Edits to a nanobody against a Comamonadaceae antitoxin-domain protein

The nanobody covered a surface formed by the target's N-terminal loop, the helix following it and a second helix from further along the chain, where aliphatic side chains lay among polar and basic ones. The target was the Antitoxin Xre/MbcA/ParS-like toxin-binding domain-containing protein from Comamonadaceae, and the binder was a 121-residue VHH. All the complexes were modelled, and every binding outcome was predicted from them rather than measured.

Target sequence: MRMTSNQVLTHSALRAGALLGLSHAALAQALGLDQSTASAMEHGLAELQGDTPSGQLALTLIKIYQSLTANVGGDEQACKQWVCSHNTGLVGTPALLMQSEGGLNAVLAYLQSMDAPQGR

Starting nanobody: EVQLVESGGGVVQPGGSLRLSCAASGFTFRTLLMSWVRQAPGKGPEWVSAIVPVLGLTYYADSVKGRFTISRDNSKNTLYLQMNSLRPEDTALYYCAKDDNFTNFESGDISSQGTLVTVSS

Computed backbone of the complex, before any changes:
């Protein structure tokens, strides 16, 4: 059975949300999905589409996790702690900002502004 | 400029093993979805395997599952494909590819020379 790009996007977004410590409700809100659609995704009954707003938000969420792990060295607990703590540079809690209009993009931009050239 | 250079192909008998390498340069390797695609003589490109960066997820075509293993070494900017229990139908030119957007890794968009694997008795 061949995995589609939409299946990989969906699995990656769910994985990233879990690694960031987002509740199912917070993840749905961050992706602009209603709860029934988010629940269907979690049960393998629905997929994100990369060319939709929710699909683009999912790509942004995945990039947030990738950039955050580069800054904290892949420590899952450190990533979760960062997401739930007040951040002076963002003037807010990243988890809450991710659920707001434009918030995923703002959090990603902040993390990318902190990135140094990465080792391999 | 982006470069992907494959190596490790060769001629082997059925049941044999080979390890392919893909050396990457000119982009940030650690954060990109990487895949292997193959093209048998007279056929179109066929997706083989993919590895999602950082998240620890790997995917395989049914035809190679259990025989092939994709991996990456970010410190060397290198993607690998370990191929075991090779069959004549695995004969193909193998390419690596990157996917910046996580949405189109199965396409067969080939931007490198590839490395030839021939499995014959």
């Amino acid at each position: 059975m061949r995995m589609t790009s939409n299946q990989v996007l969906t699995h990656s977004a769910l994985r990233a949300g879990a690694l960031l410590g987002l509740s199912h409700a917070a993840l749905a809100q961050a992706l602009g999905l209603d709860q029934s659609t988010a629940s269907a995704m979690e049960h393998g009954l629905a997929e994100l589409q990369g060319d939709t707003p929710s699909g683009q938000l999912a790509l942004t969420l995945i990039k947030i996790y990738q950039s955050l792990t580069a800054n904290v060295g892949g420590d899952e607990q450190a990533c979760k702690q960062w997401v739930c703590s007040h951040n002076t540079g963002l003037v807010g809690t990243p988890a809450l900002l991710m659920q707001s209009e434009g918030g995923l993009n703002a959090v990603l931009a902040y993390l990318q502004s902190m990135d140094a050239p990465q080792g391999r | 400029e982006v470069q992907l250079v494959e190596s490790g192909g060769g001629v082997v008998q059925p049941g044999g093993s080979l390890r392919l390498s893909c050396a990457a340069s000119g982009f940030t390797f650690r954060t990109l979805l990487m895949s292997w695609v193959r093209q048998a003589p007279g056929k179109g490109p066929e997706w083989v395997s993919a590895i999602v960066p950082v998240l620890g997820l790997t995917y395989y075509a049914d035809s190679v599952k259990g025989r092939f293993t994709i991996s990456r070494d970010n410190s060397k900017n290198t993607l690998y494909l370990q191929m075991n229990s090779l069959r004549p139908e695995d004969t193909a030119l193998y390419y690596c590819a990157k996917d910046d957007n996580f949405t189109n890794f199965e396409s067969g968009d080939i931007s490198s020379q590839g490395t030839l694997v021939t499995v014959s008795s």

Numbering is sequential along each chain and follows no antibody scheme. At the outset, binder Leu55, Leu57 and Tyr59 lay along the first helix, Val54 and Phe102 met the second, and Phe105 rested against the N-terminal stretch. Each mutant was made from the working design, the best sequence up to that point, and compared with it.

1. For p.Asn101Leu, the predicted verdict was a large loss. Binder Asn101 had only grazed target Leu59, yet with leucine there the nanobody could not be placed reliably. So slight a contact did not explain the result, although the polar amide may have helped to shape its own loop.

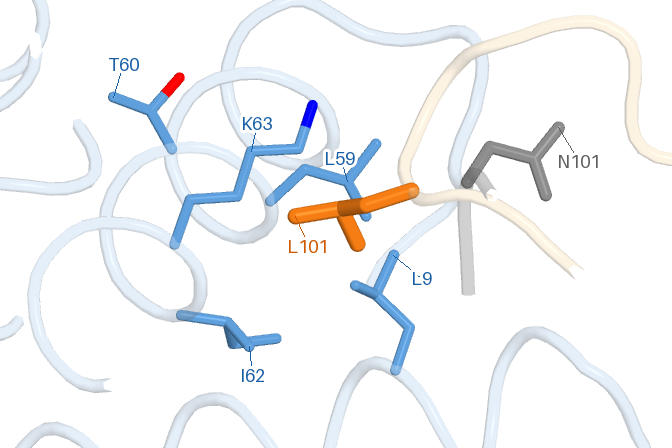
Binder edit p.Asn101Leu is laid onto the earlier pose, with the old side chain gray, the new one orange and target residues, including Leu59 and Lys63, blue. Each close-up shows one of several predicted models, with close polar atoms joined by dashes; the discussion ignores those that don't recur across predictions.

2. The mutant combining p.Leu55Val and p.Glu106Tyr was expected to bind less avidly than the working design. Binder Leu55 had nestled against target Ser12, Arg15, Ala16 and Tyr65, with a backbone hydrogen bond to Arg15, while binder Glu106 hydrogen-bonded to the backbone of target Ser5. No dependable complex emerged. Valine may have been too short to bridge the helices, but the two edits were not separated.

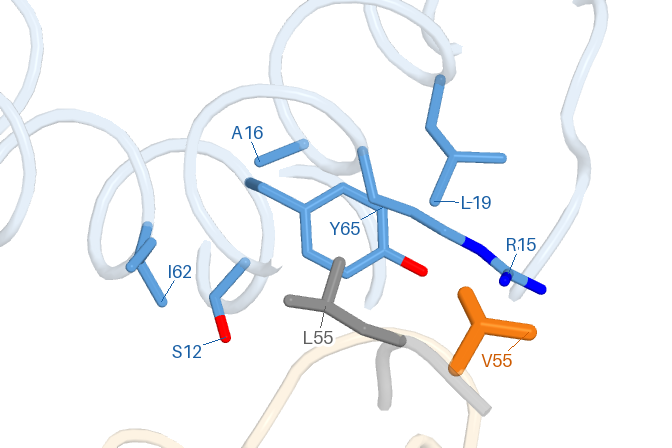
Binder edit p.Leu55Val is shown among target Ser12, Arg15, Ala16 and Tyr65.

3. The computed effect of p.Tyr59Trp with p.Asn104Gln was a large reduction in binding. Binder Tyr59 had lain against target Met3 and Val8, and binder Asn104 had made a backbone hydrogen bond to target Ser5. The mutant's placement was uncertain. Both edits added bulk near the target's N-terminus, and either could have disturbed the fit.

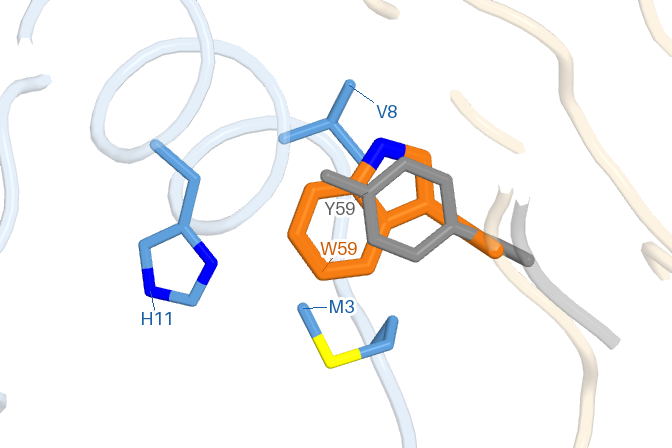
Binder edit p.Tyr59Trp is shown beside target Met3, Val8 and His11.

4. With p.Leu57Ile, the modelled grip loosened sharply. Binder Leu57 had rested on target Ser12 and Arg15, whereas the mutant found no convincing position. Isoleucine is the same size but branches closer to the backbone, so shape probably mattered here beyond hydrophobicity alone.

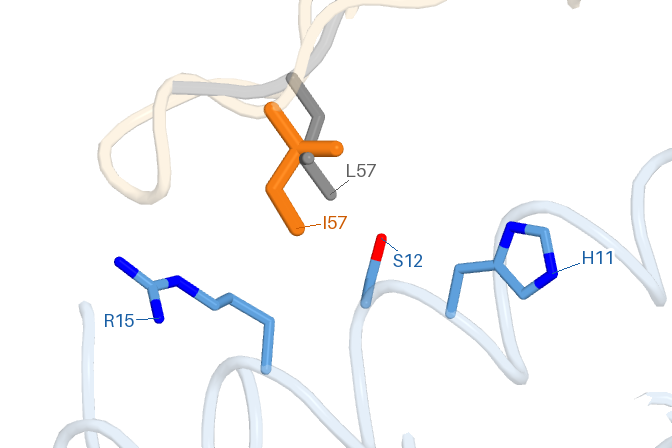
Binder edit p.Leu57Ile is shown with target His11, Ser12 and Arg15.

5. Against the working design, p.Tyr59Trp alone ranked far lower for predicted binding. The tyrosine's packing against target Met3 and Val8 gave way to a complex too uncertain to interpret. Tryptophan was therefore damaging without any edit at binder position 104, perhaps because its larger ring fitted poorly where the target's loop joined the helix.

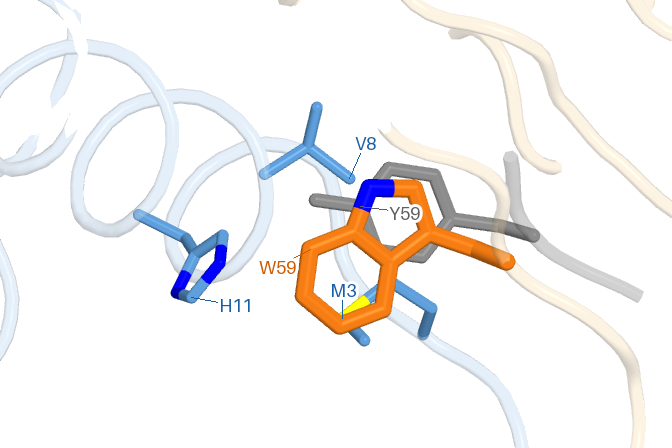
The single binder edit p.Tyr59Trp is shown with target Met3, Val8 and His11.

6. The computed verdict on p.Thr103His was a heavy loss. Binder Thr103 had sat against target Leu59 on the second helix, and the histidine mutant gave no trustworthy arrangement. An imidazole may have been too bulky to replace the compact threonine. The starting sequence remained the working design.

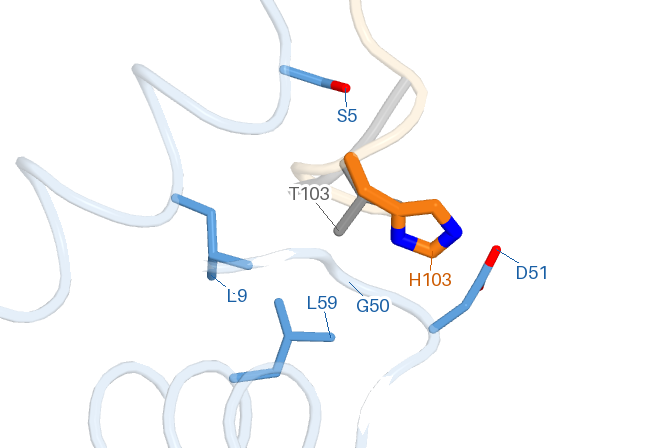
Binder edit p.Thr103His is shown near target Ser5, Leu9 and Leu59.

7. The mutant carrying p.Pro53Val and p.Glu106Leu was predicted to bind more avidly, and both edits were carried forward. Binder Pro53 had brushed target Gln66 and binder Glu106 had bonded to the backbone of target Ser5, but neither replacement kept a steady contact. Elsewhere, binder Phe29 gained a backbone hydrogen bond to target Gln66, and binder Asn101 a hydrogen bond to target Lys63. Binder Leu55 lost its bond to target Arg15, and binder Phe102 left target Leu59. The benefit looked indirect, perhaps a resettling of the loops, and could not be assigned to either edit.

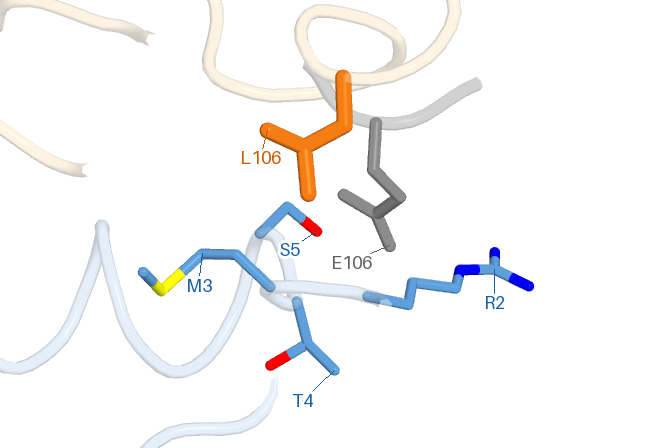
Binder edit p.Glu106Leu is shown beside target Arg2, Met3, Thr4 and Ser5.

8. The effect of p.Val52Leu, judged against the new working design, was a steep fall in predicted binding. Both side chains only skimmed target Val8 and Ser12, but the backbone hydrogen bond between binder Phe29 and target Gln66 disappeared. The extra carbon bought no closer contact and may have displaced neighbouring binder residues.

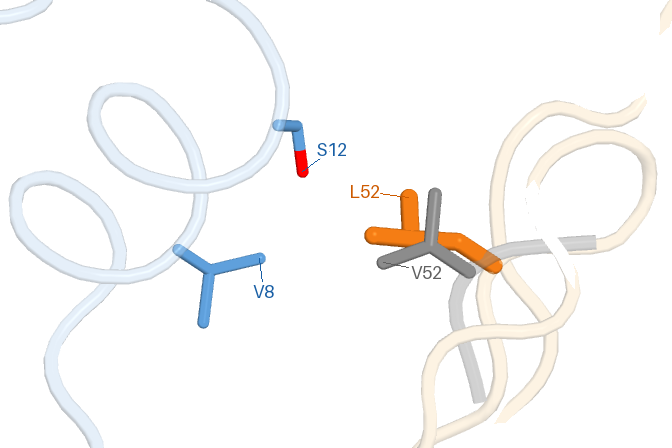
Binder edit p.Val52Leu is shown with target Val8 and Ser12.

9. With p.Leu33Lys and p.Val54Tyr, the predicted grip became much looser. Binder Leu33 had lightly touched target Val8, while binder Val54 had fitted against target Tyr65, Gln66 and Thr69. The mutant could not be positioned with confidence. A charge beside a hydrophobic patch and a large ring in a valine's space were both plausible causes.

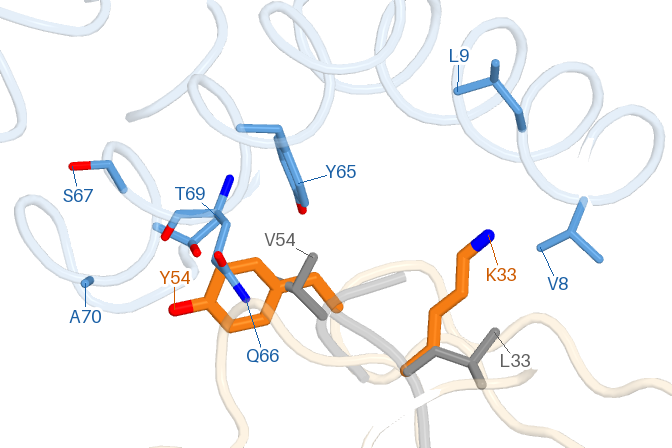
Binder edits p.Val54Tyr and p.Leu33Lys are laid onto the earlier pose near target Val8, Tyr65, Gln66 and Thr69.

10. Compared with the working design, p.Tyr59Ala ranked lower for modelled binding. By then binder Tyr59 lay against target Met3, Val8 and His11 and hydrogen-bonded to that histidine. Alanine kept only a glancing contact with Val8, and binder Trp47 and Phe102 lost their packing against target Met3 and Ser12, respectively. With tryptophan also disfavored, the site seemed to suit tyrosine's particular size and hydroxyl.

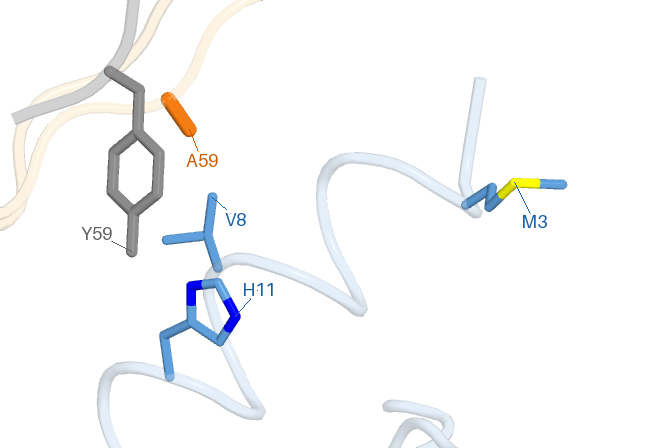
Binder edit p.Tyr59Ala is shown beside target Met3, Val8 and His11.

11. For p.Leu106Tyr, the predicted verdict was neutral, and leucine stayed. Neither side chain engaged the target consistently, which may explain the tolerance. The hydrogen bonds from binder Phe29 to target Gln66 and from binder Asn101 to target Lys63 both vanished at no evident cost, cautioning against crediting them with the gain in mutant 7.

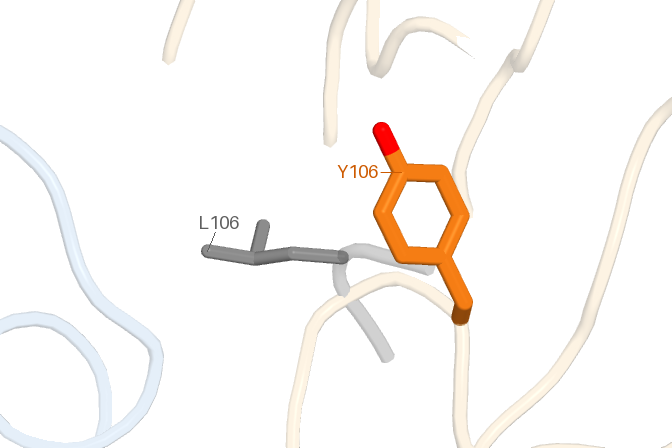
Binder edit p.Leu106Tyr is shown with the old binder laid onto the new pose and no target residue close enough to draw.

12. The mutant with p.Leu32Thr and p.Phe102Met was expected to bind less avidly. Binder Leu32 had leaned on target Lys63, whereas threonine merely brushed it and target Leu59, Ile62 and Gln66. Methionine kept the phenylalanine's contacts with target Val8 and Leu9 but exchanged Ser12 for Leu59. Binder Phe29 also lost its bond to target Gln66. Thinner packing at position 32 was a possible cause, though neither edit was tested alone.

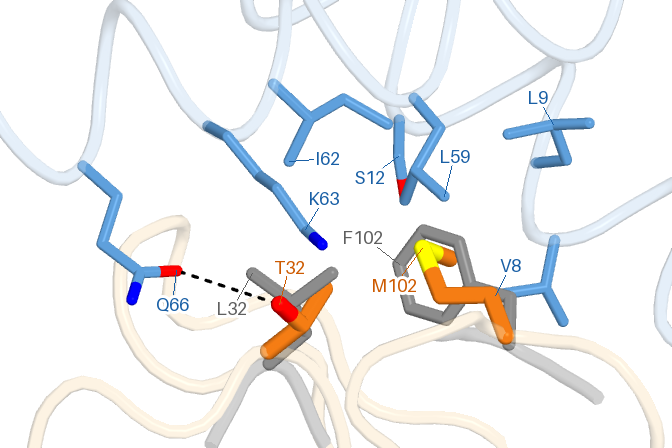
Binder edits p.Phe102Met and p.Leu32Thr are shown among target Val8, Leu9, Leu59 and Lys63.

13. The computed effect of p.Thr31Ile was an improvement in binding, and the edit joined the working design. Both residues made the same backbone hydrogen bond to target Gln66, so the contacts did not explain the gain. Isoleucine keeps threonine's branching without its hydroxyl and might have steadied the loop.

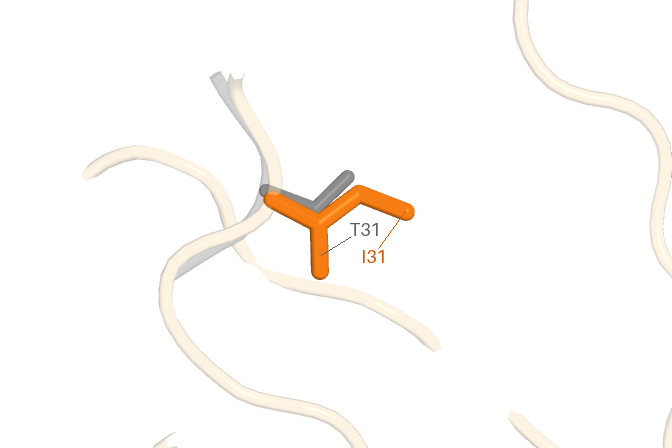
Binder edit p.Thr31Ile is shown with no target residue near enough to draw.

14. With p.Leu57Ile and p.Tyr59Leu together, the modelled grip slackened greatly. Binder Leu57 had been resting on target His11, and isoleucine added Ser12 to that contact. Leucine at binder position 59 still met target Met3 and Val8 but could not supply the hydrogen bond to His11. That loss may have contributed, although p.Leu57Ile alone had already been costly in the starting sequence.

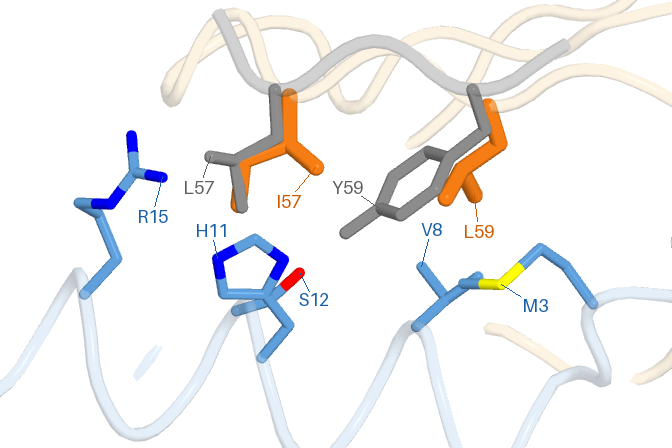
Binder edits p.Tyr59Leu and p.Leu57Ile are shown with target Met3, Val8, His11 and Ser12.

15. Set against the working design, p.Val52Ile with p.Ser107Thr ranked far lower for predicted binding. Isoleucine pressed against target Val8, where valine had only skimmed Val8 and Ser12, and binder position 107 made no lasting contact in either form. Binder Tyr59 lost its hydrogen bond to target His11, suggesting that closer packing at one spot had upset a neighbouring one.

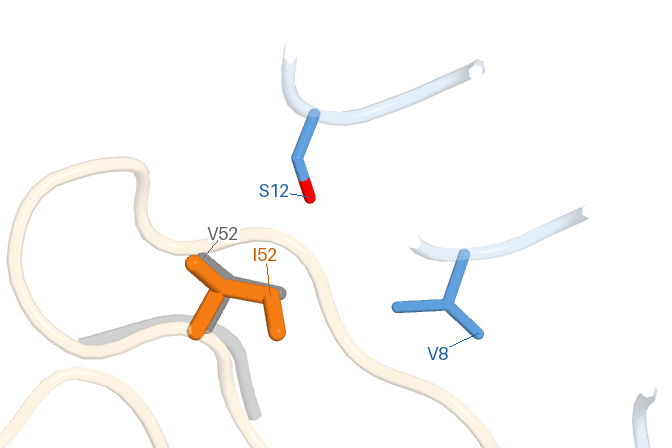
Binder edit p.Val52Ile is shown beside target Val8 and Ser12.

16. The computed verdict on p.Ile31Ser with p.Phe102Leu was neutral, and neither edit was kept. Serine gave up the backbone hydrogen bond to target Gln66 and only grazed it. Binder Phe102 had spanned target Val8, Leu9, Ser12, Leu59 and Ile62, while leucine reached just Leu59 and Ile62. A smaller hydrophobic residue thus seemed tolerable in this pairing, although the edits could have offset each other.

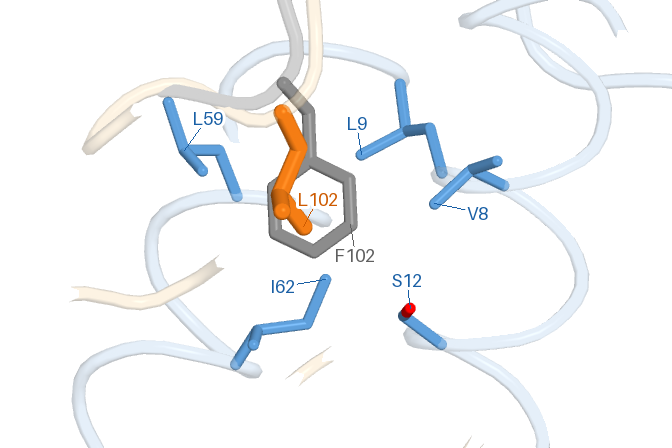
Binder edit p.Phe102Leu is shown among target Val8, Leu9, Ser12, Leu59 and Ile62.

17. The mutant with p.Val52Ile alone was predicted to bind less avidly. Valine's light touch on target Val8 and Ser12 again became firmer packing against Val8. Since leucine had also fared badly, the position probably had little room for anything larger than valine. The loss was milder than in mutant 15, implying that p.Ser107Thr had added a penalty there despite making no steady contact.

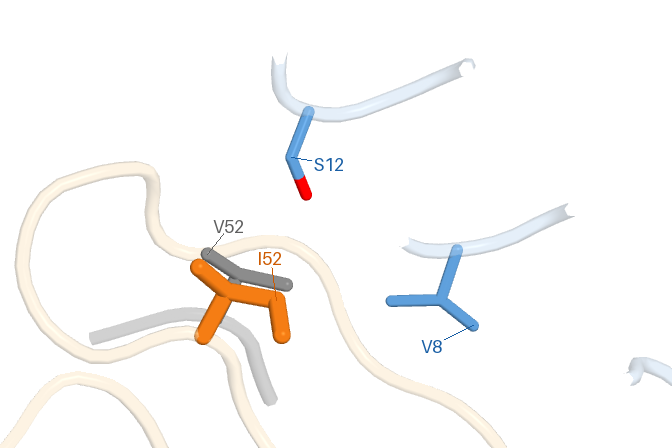
The single binder edit p.Val52Ile is shown with target Val8 and Ser12.

18. The predicted effect of p.Phe102Glu was a large reduction in binding. Glutamate left the mostly hydrophobic patch spanning both helices to lie against target Lys63 and form a salt bridge. The pose shifted, with binder Phe105 moving from target Ser5 onto Leu9 and Leu59, and binder Leu106 settling against target Ser5. The charge pair apparently could not repay the lost nonpolar packing.

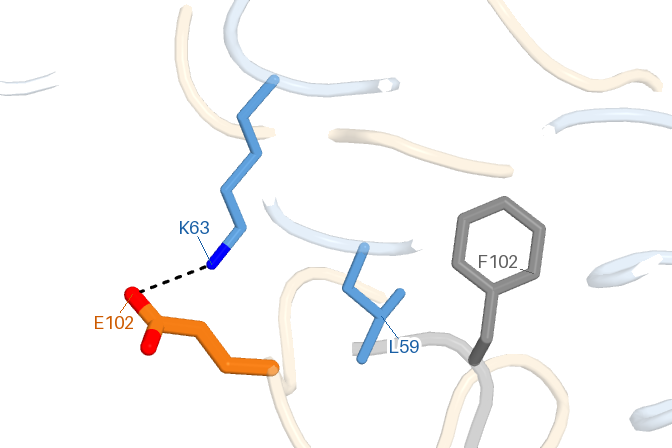
Binder edit p.Phe102Glu is shown near target Leu59 and Lys63, with the old binder laid onto the new pose.

The best design overall was mutant 13, carrying p.Thr31Ile, p.Pro53Val and p.Glu106Leu. Its predicted binding was far better than that of the starting nanobody, and its interface was modelled with confidence.

Final nanobody: EVQLVESGGGVVQPGGSLRLSCAASGFTFRILLMSWVRQAPGKGPEWVSAIVVVLGLTYYADSVKGRFTISRDNSKNTLYLQMNSLRPEDTALYYCAKDDNFTNFLSGDISSQGTLVTVSS

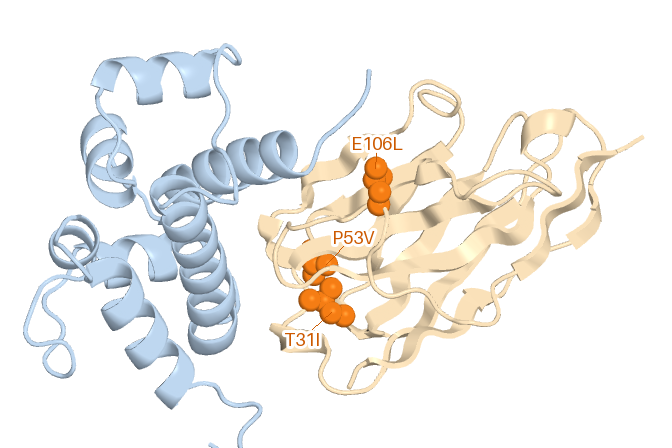
The whole final complex is shown with the target pale blue, the binder pale orange and the side chains that differ from the start as orange spheres.

The predictions favored closely fitted hydrophobic side chains across both helices, edged by hydrogen bonds. Along the first helix, they preferred binder Tyr59 against target Met3, Val8 and His11, leucine over isoleucine at binder position 57, and the small valine at 52. Binder Leu55 and Phe102 bridged the helices, with position 102 appearing to need a nonpolar side chain, though not necessarily a ring. On the second helix, binder Val54 and Leu32 supplied packing, Asn101 bonded to target Lys63, and the backbones of binder Phe29 and Ile31 bonded to target Gln66. Binder Trp47, Asp62 and Phe105 covered the N-terminal stretch but were never varied.

The edits to avoid, on these predictions, were extra bulk at binder positions 52, 59 and 103, removal of the ring at 59, leucine at 101 and a negative charge at 102. The favored changes, Ile31 and the pair Val53 and Leu106, left the main packing residues in place and put aliphatic side chains at the margins of the interface.